# A minibinder against a response regulator receiver protein

The target was a response regulator receiver protein from Sphingobacteriaceae, or possibly one domain of it. The site lay across two helices and their neighbouring loops, with a hydrophobic patch bordered by acidic side chains. All structures and effects described here came from structure prediction, and no binding was measured.

Target sequence: MSKKIIVIEDNHDILDMIAYILEDEGYQVISSLNSEPLEDVENHKPNLILLDDWLPDSYGHDLCRELKASPATAHIPVLLISSVRNLQEIALECNADGFIRKPFDIEYLISTVRHHLDVKPLETSGH

Starting binder, 81 residues: QDIEEVMAIVRQIIDPIRYHNGLKSIKSDLEKAYRLLRDREIEQAQQLLDYLAERRERNRSVRRAIRALEILARMLRARAQ

A model of the two together, with the target as the first chain:
């Protein structure tokens, strides 16, 4: 069963790059330049959300906080991506499952995504 | 800034490509395409990238490098407009 990842990044070229890398790793990717897919997360049923912190319509850490506060979505791993110096503190405050600094290291991106997909309670009880 | 980020990603993909035998010339061509783009010789870089893509290389790192270089070319072309 192919894992599904929502990727939200407001830079078209960076989004293309991330989506290509993750698709090449075998994931199904839902990519968006804005937070719109998060309005319908329960329908998309993603296994992980990769979320830029600075978006044109909101801050990713605010969206992460909302996702973690809702019982319907709190179980979905959320990784923040940002260049801000205090990203670790922001990630802890919003209950993100992890973070990736920009400019990102590709192998770190791949391994971090794989890690959080492997340990989550499976959508996925498919042992 | 975004260009620098994509350029850094390109370096991460190209730098670890290891050769013996047939991949040395491919890495050399990827490096040339990067230098052409760094120097804003976009059409020359695109011609080289089209040549490399037509080879249908199966090596994952080479495929990723070509894609990343094409994204960089697109970004640079947009700024030249």
């Amino acid at each position: 069963m192919s894992k599904k990842i929502i990727v939200i990044e407001d830079n078209h070229d960076i989004l293309d790059m991330i989506a290509y890398i993750l698709e090449d790793e075998g994931y199904q990717v839902i990519s968006s330049l804005n937070s719109e897919p998060l309005e319908d997360v329960e329908n998309h049923k993603p296994n992980l959300i990769l979320l830029d912190d600075w978006l044109p319509d909101s801050y990713g850490h605010d969206l992460c906080r909302e996702l973690k506060a809702s019982p319907a979505t709190a179980h979905i791993p959320v990784l923040l991506i940002s260049s801000v110096r205090n990203l670790q503190e922001i990630a802890l405050e919003c209950n993100a499952d992890g973070f990736i600094r920009k400019p990102f290291d590709i192998e770190y991106l791949i391994s971090t995504v794989r890690h959080h997909l492997d340990v989550k309670p499976l959508e996925t009880s498919g042992h | 800034q975004d260009i620098e980020e994509v350029m850094a990603i390109v370096r991460q993909i190209i730098d670890p490509i290891r050769y013996h035998n047939g991949l040395k010339s491919i890495k050399s061509d990827l490096e040339k395409a990067y230098r052409l783009l760094r120097d804003r010789e976009i059409e020359q870089a695109q011609q080289l990238l089209d040549y490399l893509a037509e080879r249908r290389e199966r090596n994952r790192s080479v495929r990723r490098a070509i894609r990343a270089l094409e994204i960089l070319a697109r970004m640079l072309r947009a700024r030249a407009q």

The binder met the site with helices 1 and 4. Each design was built on and compared with the reference, the best design up to then, beginning with the starting sequence. Position numbers always refer to the binder.

## Helices 1 and 4 across the site

The first design combined Q to Y at position 12, A to D at 68 and R to Y at 74. The glutamine had hydrogen-bonded to the backbone of target F104 and I106, the alanine had touched M17, and the arginine had bonded to H12, D13 and D16. Predicted binding was much weaker, and the binder could not be placed reliably. A carboxylate beside target M17 and the loss of salt bridges were both plausible causes.

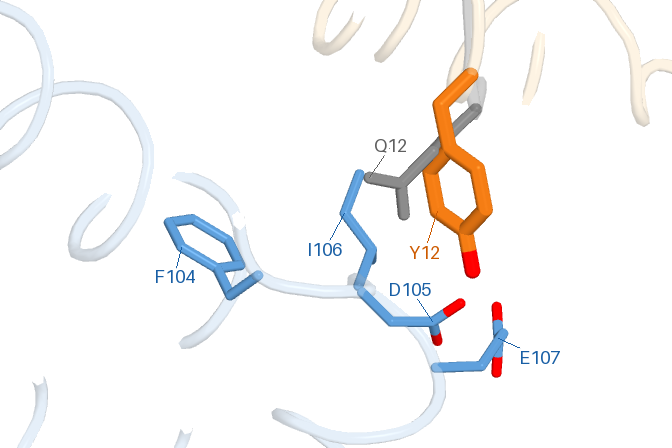
Q to Y at position 12, overlaid on the reference pose near target F104, D105 and I106, with the old side chain gray, the new one orange and target residues blue. These views use one predicted model apiece and draw its polar contacts as dashes; the text goes by what most predictions agree on, which may be fewer bonds.

Next came V to Y at position 6, I to E at 9 and R to K at 64. The valine had grazed target I14 and M17, the isoleucine had rested against M17, F104 and I106, and the arginine had lain on Y20 while pairing with D24 and E25. Predicted affinity was far lower, with no dependable pose. Charge in the hydrophobic patch may have contributed.

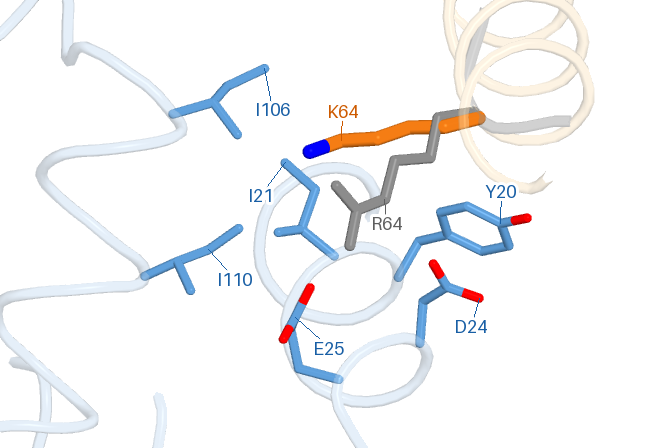
R to K at position 64, overlaid on the reference pose near target Y20, D24 and E25.

D to L at position 2 replaced a side chain hydrogen-bonded to target N11. Predicted binding was reduced. Leucine still touched N11 but could not form that bond, and binder E5 lost contact with target K102 and P103, suggesting that the aspartate had helped seat helix 1.

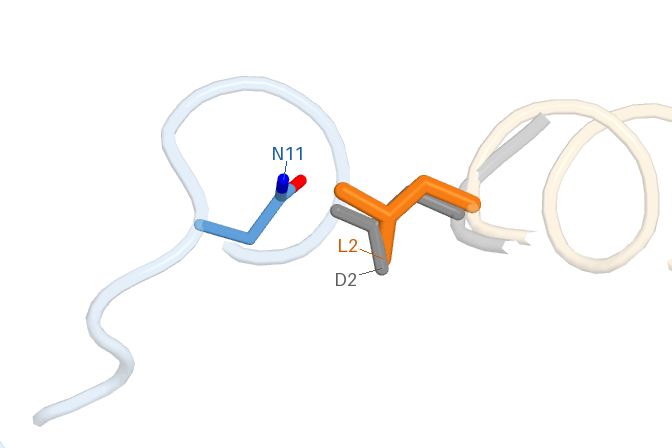
D to L at position 2, beside target N11.

D to N at position 2, at that same contact, was paired with I to A at 9, against target M17, F104 and I106. The result was much weaker predicted binding and an uncertain placement. Alanine may have left the hydrophobic patch uncovered.

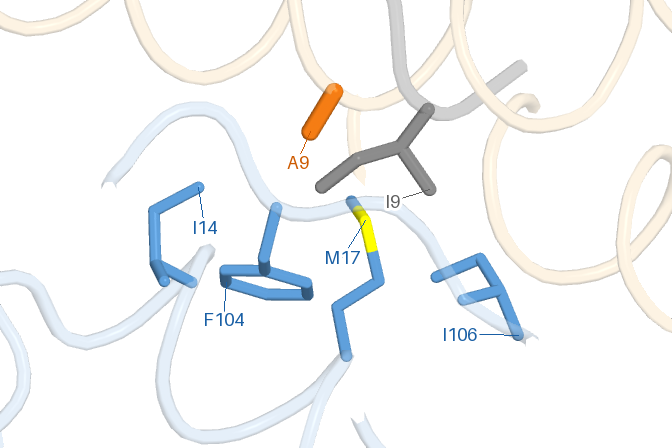
I to A at position 9, with target I14, M17, F104 and I106.

Another design made I to V at position 9, A to T at 68 and I to A at 71. All three old residues had touched target M17, and the last also reached D13 and D16. Predicted affinity fell sharply and no trustworthy pose emerged, perhaps because the fit around M17 was disturbed from several sides.

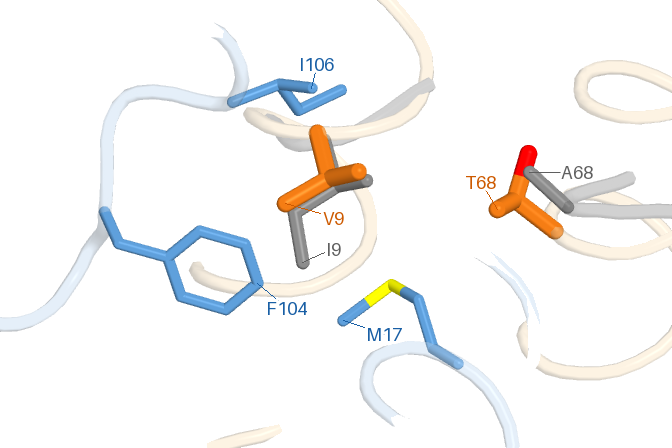
I to V at position 9 and A to T at 68, with target M17, F104 and I106.

## The acidic rim and the central patch

R to Q at position 64 and R to A at 74 replaced arginines paired with target D24 and E25, and with D13 and D16, respectively. Predicted binding was greatly reduced, leaving the pose unresolved. Giving up salt bridges at both ends of the acidic rim was a likely cost.

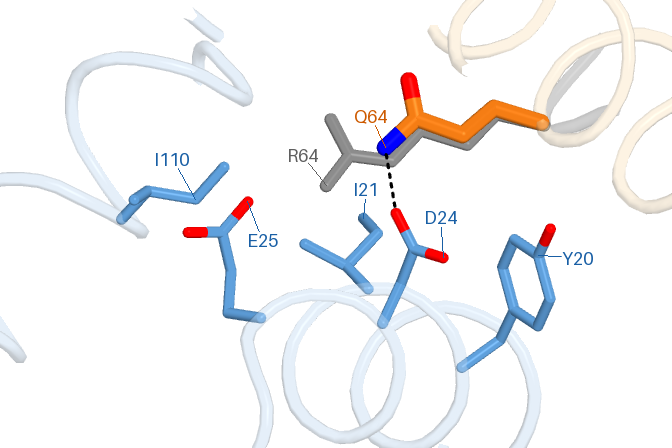
R to Q at position 64, with target Y20, D24 and E25.

I to N at position 9 and Q to L at 12 changed the residues covering target M17, F104 and I106 and bonding to the nearby backbone. Predicted binding was weaker. Asparagine touched I14, M17, P103 and F104, and leucine touched P103 and F104. Neither supplied a backbone hydrogen bond, which may explain the loss.

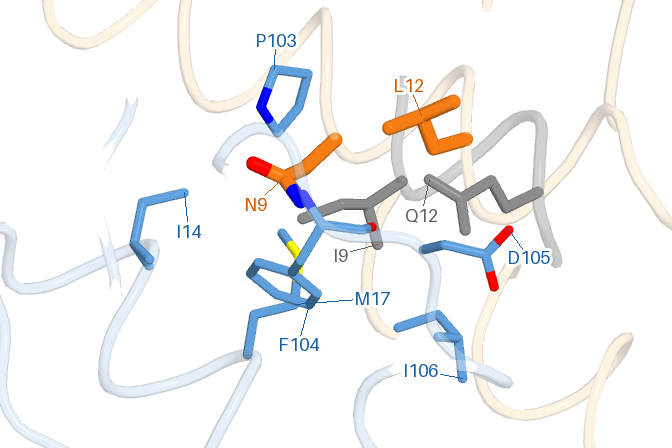
I to N at position 9 and Q to L at 12, with target M17, P103, F104 and I106.

D to S at position 2, beside target N11, accompanied I to A at 71, over D13, D16 and M17. Predicted affinity dropped steeply, without a reliable complex. The smaller residue at 71 may have left a gap, though its effect was not isolated.

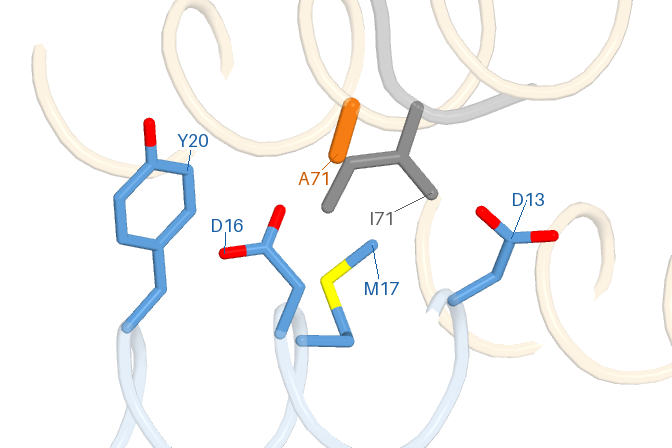
I to A at position 71, with target D13, D16 and M17.

The following design carried E to D at position 5, R to K at 64 and I to F at 71. The old residues had contacted target I14, K102 and P103; Y20, D24 and E25; and D13, D16 and M17, respectively. Predicted binding was far weaker, and the placement doubtful. Charges were conserved, so reach or shape probably mattered.

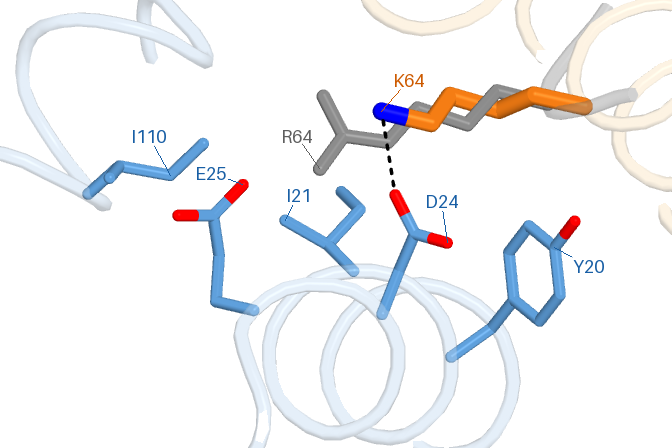
R to K at position 64, with target Y20, I21, D24 and E25.

D to Q at position 2, Q to F at 12 and R to M at 64 altered the hydrogen bonds to target N11 and the F104 and I106 backbone, and the salt bridges to D24 and E25. Predicted affinity was lower. Glutamine only brushed N11, phenylalanine lay along P103 to D105, and methionine reached Y20, I21, D24 and I106. The new nonpolar contacts apparently did not repay the lost polar bonds.

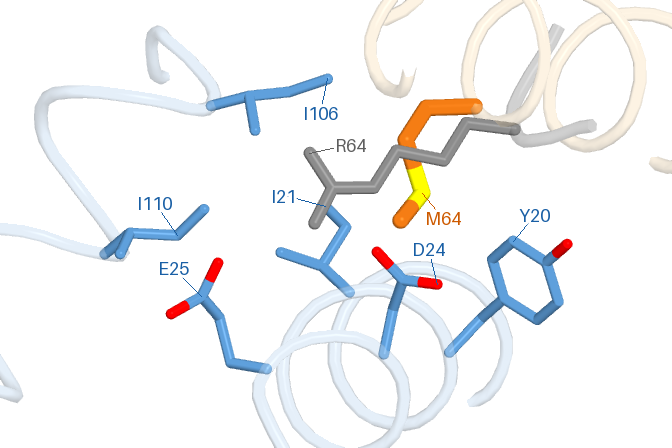
R to M at position 64, with target Y20, I21, D24 and I106.

E to D at position 5, against target I14, K102 and P103, was then combined with R to Y at 74, bonded to H12, D13 and D16. Predicted binding was strongly reduced, with no credible pose. Shorter reach at 5 or lost charge at 74 could each have been responsible.

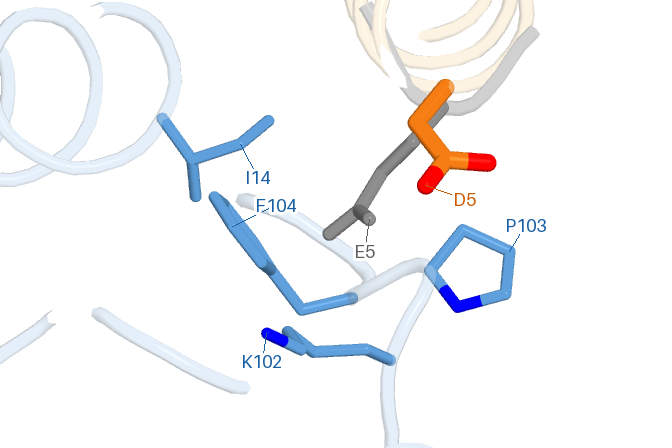
E to D at position 5, with target I14, K102 and P103.

R to K at position 67 changed a residue that paired with target D16 and leaned on Y20. Predicted binding was improved, and this design became the reference. Lysine kept the same contacts, so they did not explain the gain.

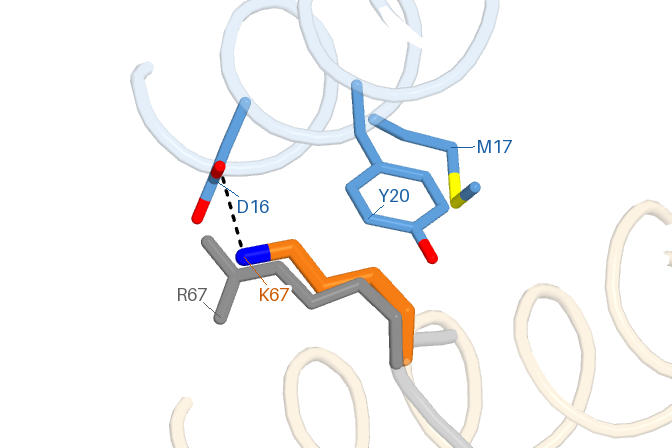
R to K at position 67, with target D16, M17 and Y20.

## Helix 1 and the target loop

I to Q at position 9 came with Q to S at 12. The isoleucine had covered target M17, F104 and I106, and the glutamine had bonded to the F104 and I106 backbone. Predicted affinity was higher, and both replacements were kept. The new glutamine touched I14, M17, P103 and F104 and took over the F104 backbone bond, while serine barely met the loop. Its extra length may have allowed the bond that asparagine had missed. Binder E5 gained bonds to target N11 and K102, despite nearing E9, while binder D2 and K67 lost theirs to N11 and D16.

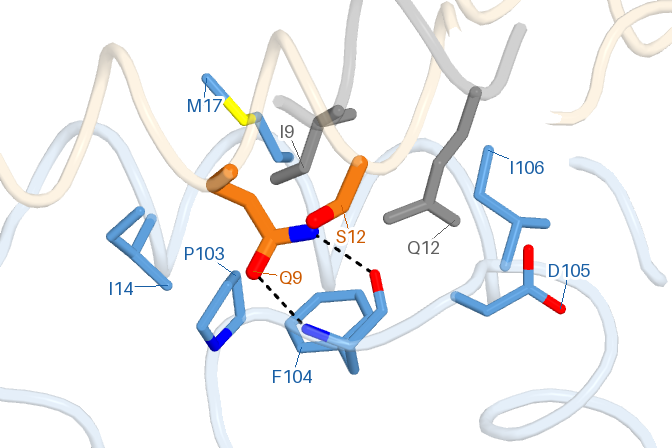
I to Q at position 9 and Q to S at 12, with target I14, M17, P103 and F104.

Q to S at position 1, which had no steady target contact, joined I to F at 13, which had touched target I106. Stronger predicted binding made this the reference. Serine stayed out of contact, whereas phenylalanine spanned M17, I21 and I106. Fuller coverage of the hydrophobic patch was the likelier cause, although the replacements were not separated.

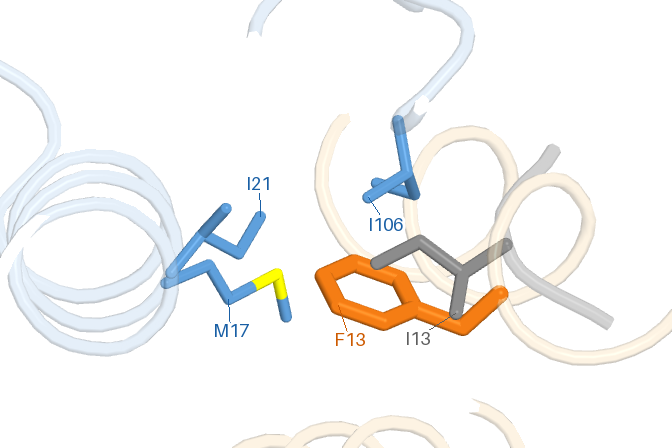
I to F at position 13, with target M17, I21 and I106.

E to D at position 5 and Q to E at 9 followed. The glutamate had bonded to target N11 and K102, and the glutamine had touched I14, M17, P103 and F104. Predicted binding was reduced. Aspartate merely grazed I14, apparently too short for its former partners. The new glutamate retained the F104 backbone bond but lost M17, and its charge probably suited these nonpolar surroundings poorly.

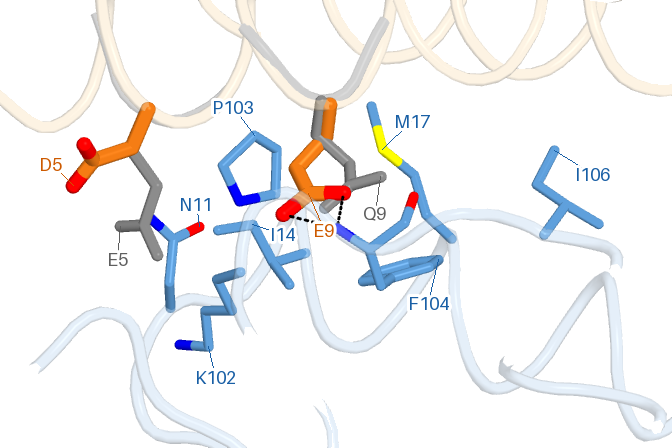
Q to E at position 9 and E to D at 5, with target N11, I14, M17, K102 and F104.

## Along the target's first helix

V to Y at position 10 and M to F at 75 replaced residues that had brushed target M17 and rested on D13, respectively. Predicted affinity was much lower, and the pose was uncertain. Either ring may have caused crowding.

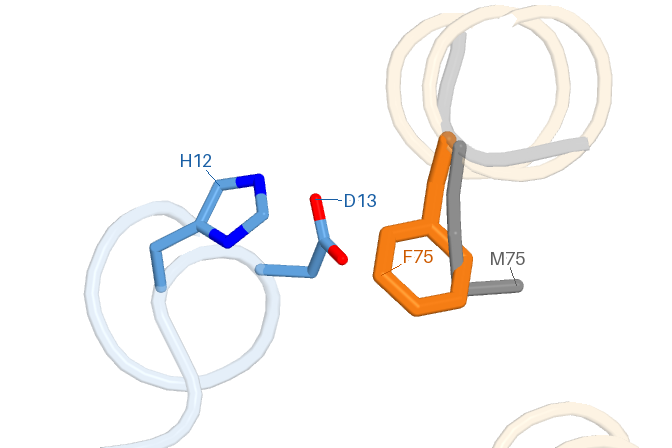
M to F at position 75, overlaid on the reference pose near target H12 and D13.

F to K at position 13, against target M17, I21 and I106, was paired with K to T at 67, against Y20. Predicted binding weakened greatly, with no reliable placement. Lysine would have brought charge into the hydrophobic patch, and threonine might not have reached Y20.

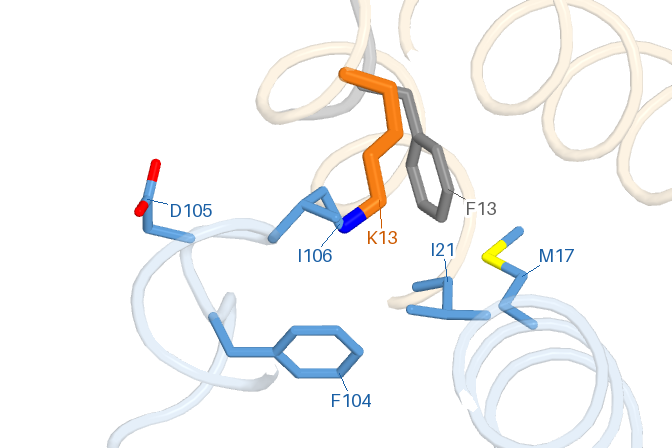
F to K at position 13, overlaid on the reference pose near target M17, I21 and I106.

Y to R at position 19, S to N at 61 and R to Y at 64 were made together. Only the old arginine had steady contacts, with target Y20, D24 and E25. Predicted binding was improved, and all three were kept. Position 19 stayed out of contact, while asparagine touched I106 and hydrogen-bonded to E107. Tyrosine lay against Y20, I21 and I106 and hydrogen-bonded to D24 and E25. It plausibly combined methionine's nonpolar reach with polar bonds to the rim, though no replacement here was tested alone.

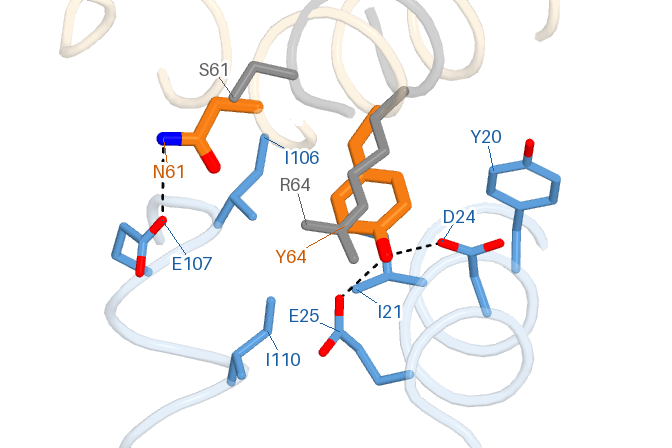
R to Y at position 64 and S to N at 61, with target Y20, I21, D24, E25, I106 and E107.

## The whole interface

That last design was the best overall, with much stronger predicted binding than the start and a confidently modelled interface. It carried S1, Q9, S12, F13, R19, N61, Y64 and K67.

Final binder: SDIEEVMAQVRSFIDPIRRHNGLKSIKSDLEKAYRLLRDREIEQAQQLLDYLAERRERNRNVRYAIKALEILARMLRARAQ

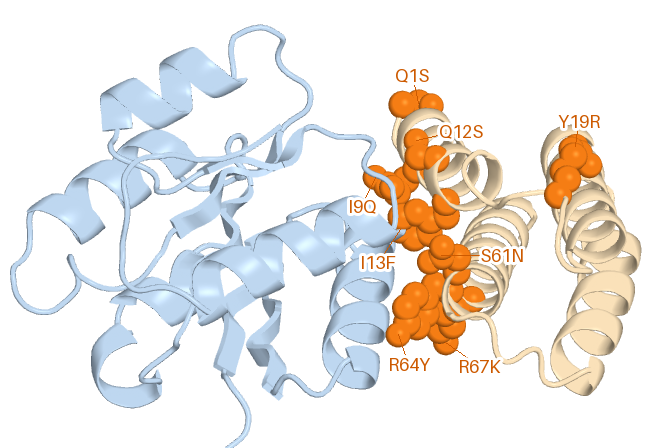
The final complex, with the target pale blue, the binder pale orange and side chains differing from the start as orange spheres.

The predictions favored covering target M17, I21 and I106 with an aromatic residue at position 13, alongside alanine at 68 and isoleucine at 71 over M17. On the loop side, they favored glutamate at 5, reaching target N11 and K102, and neutral glutamine at 9, bonding to the F104 backbone, paired with serine at 12. Along the acidic rim, the favored design had arginines at 60, 63 and 74, lysine at 67 against target Y20, and hydrogen-bond donors at 61 and 64, with tyrosine at 64 also covering the patch's edge.

Designs with charge at 9, 13 or 68, a shorter side chain at 5, replacements at 71 or 74, or rings at 6, 10 or 75 all had weaker predicted binding. Each of these changes came with others, so they stood as cautions rather than rules for individual positions.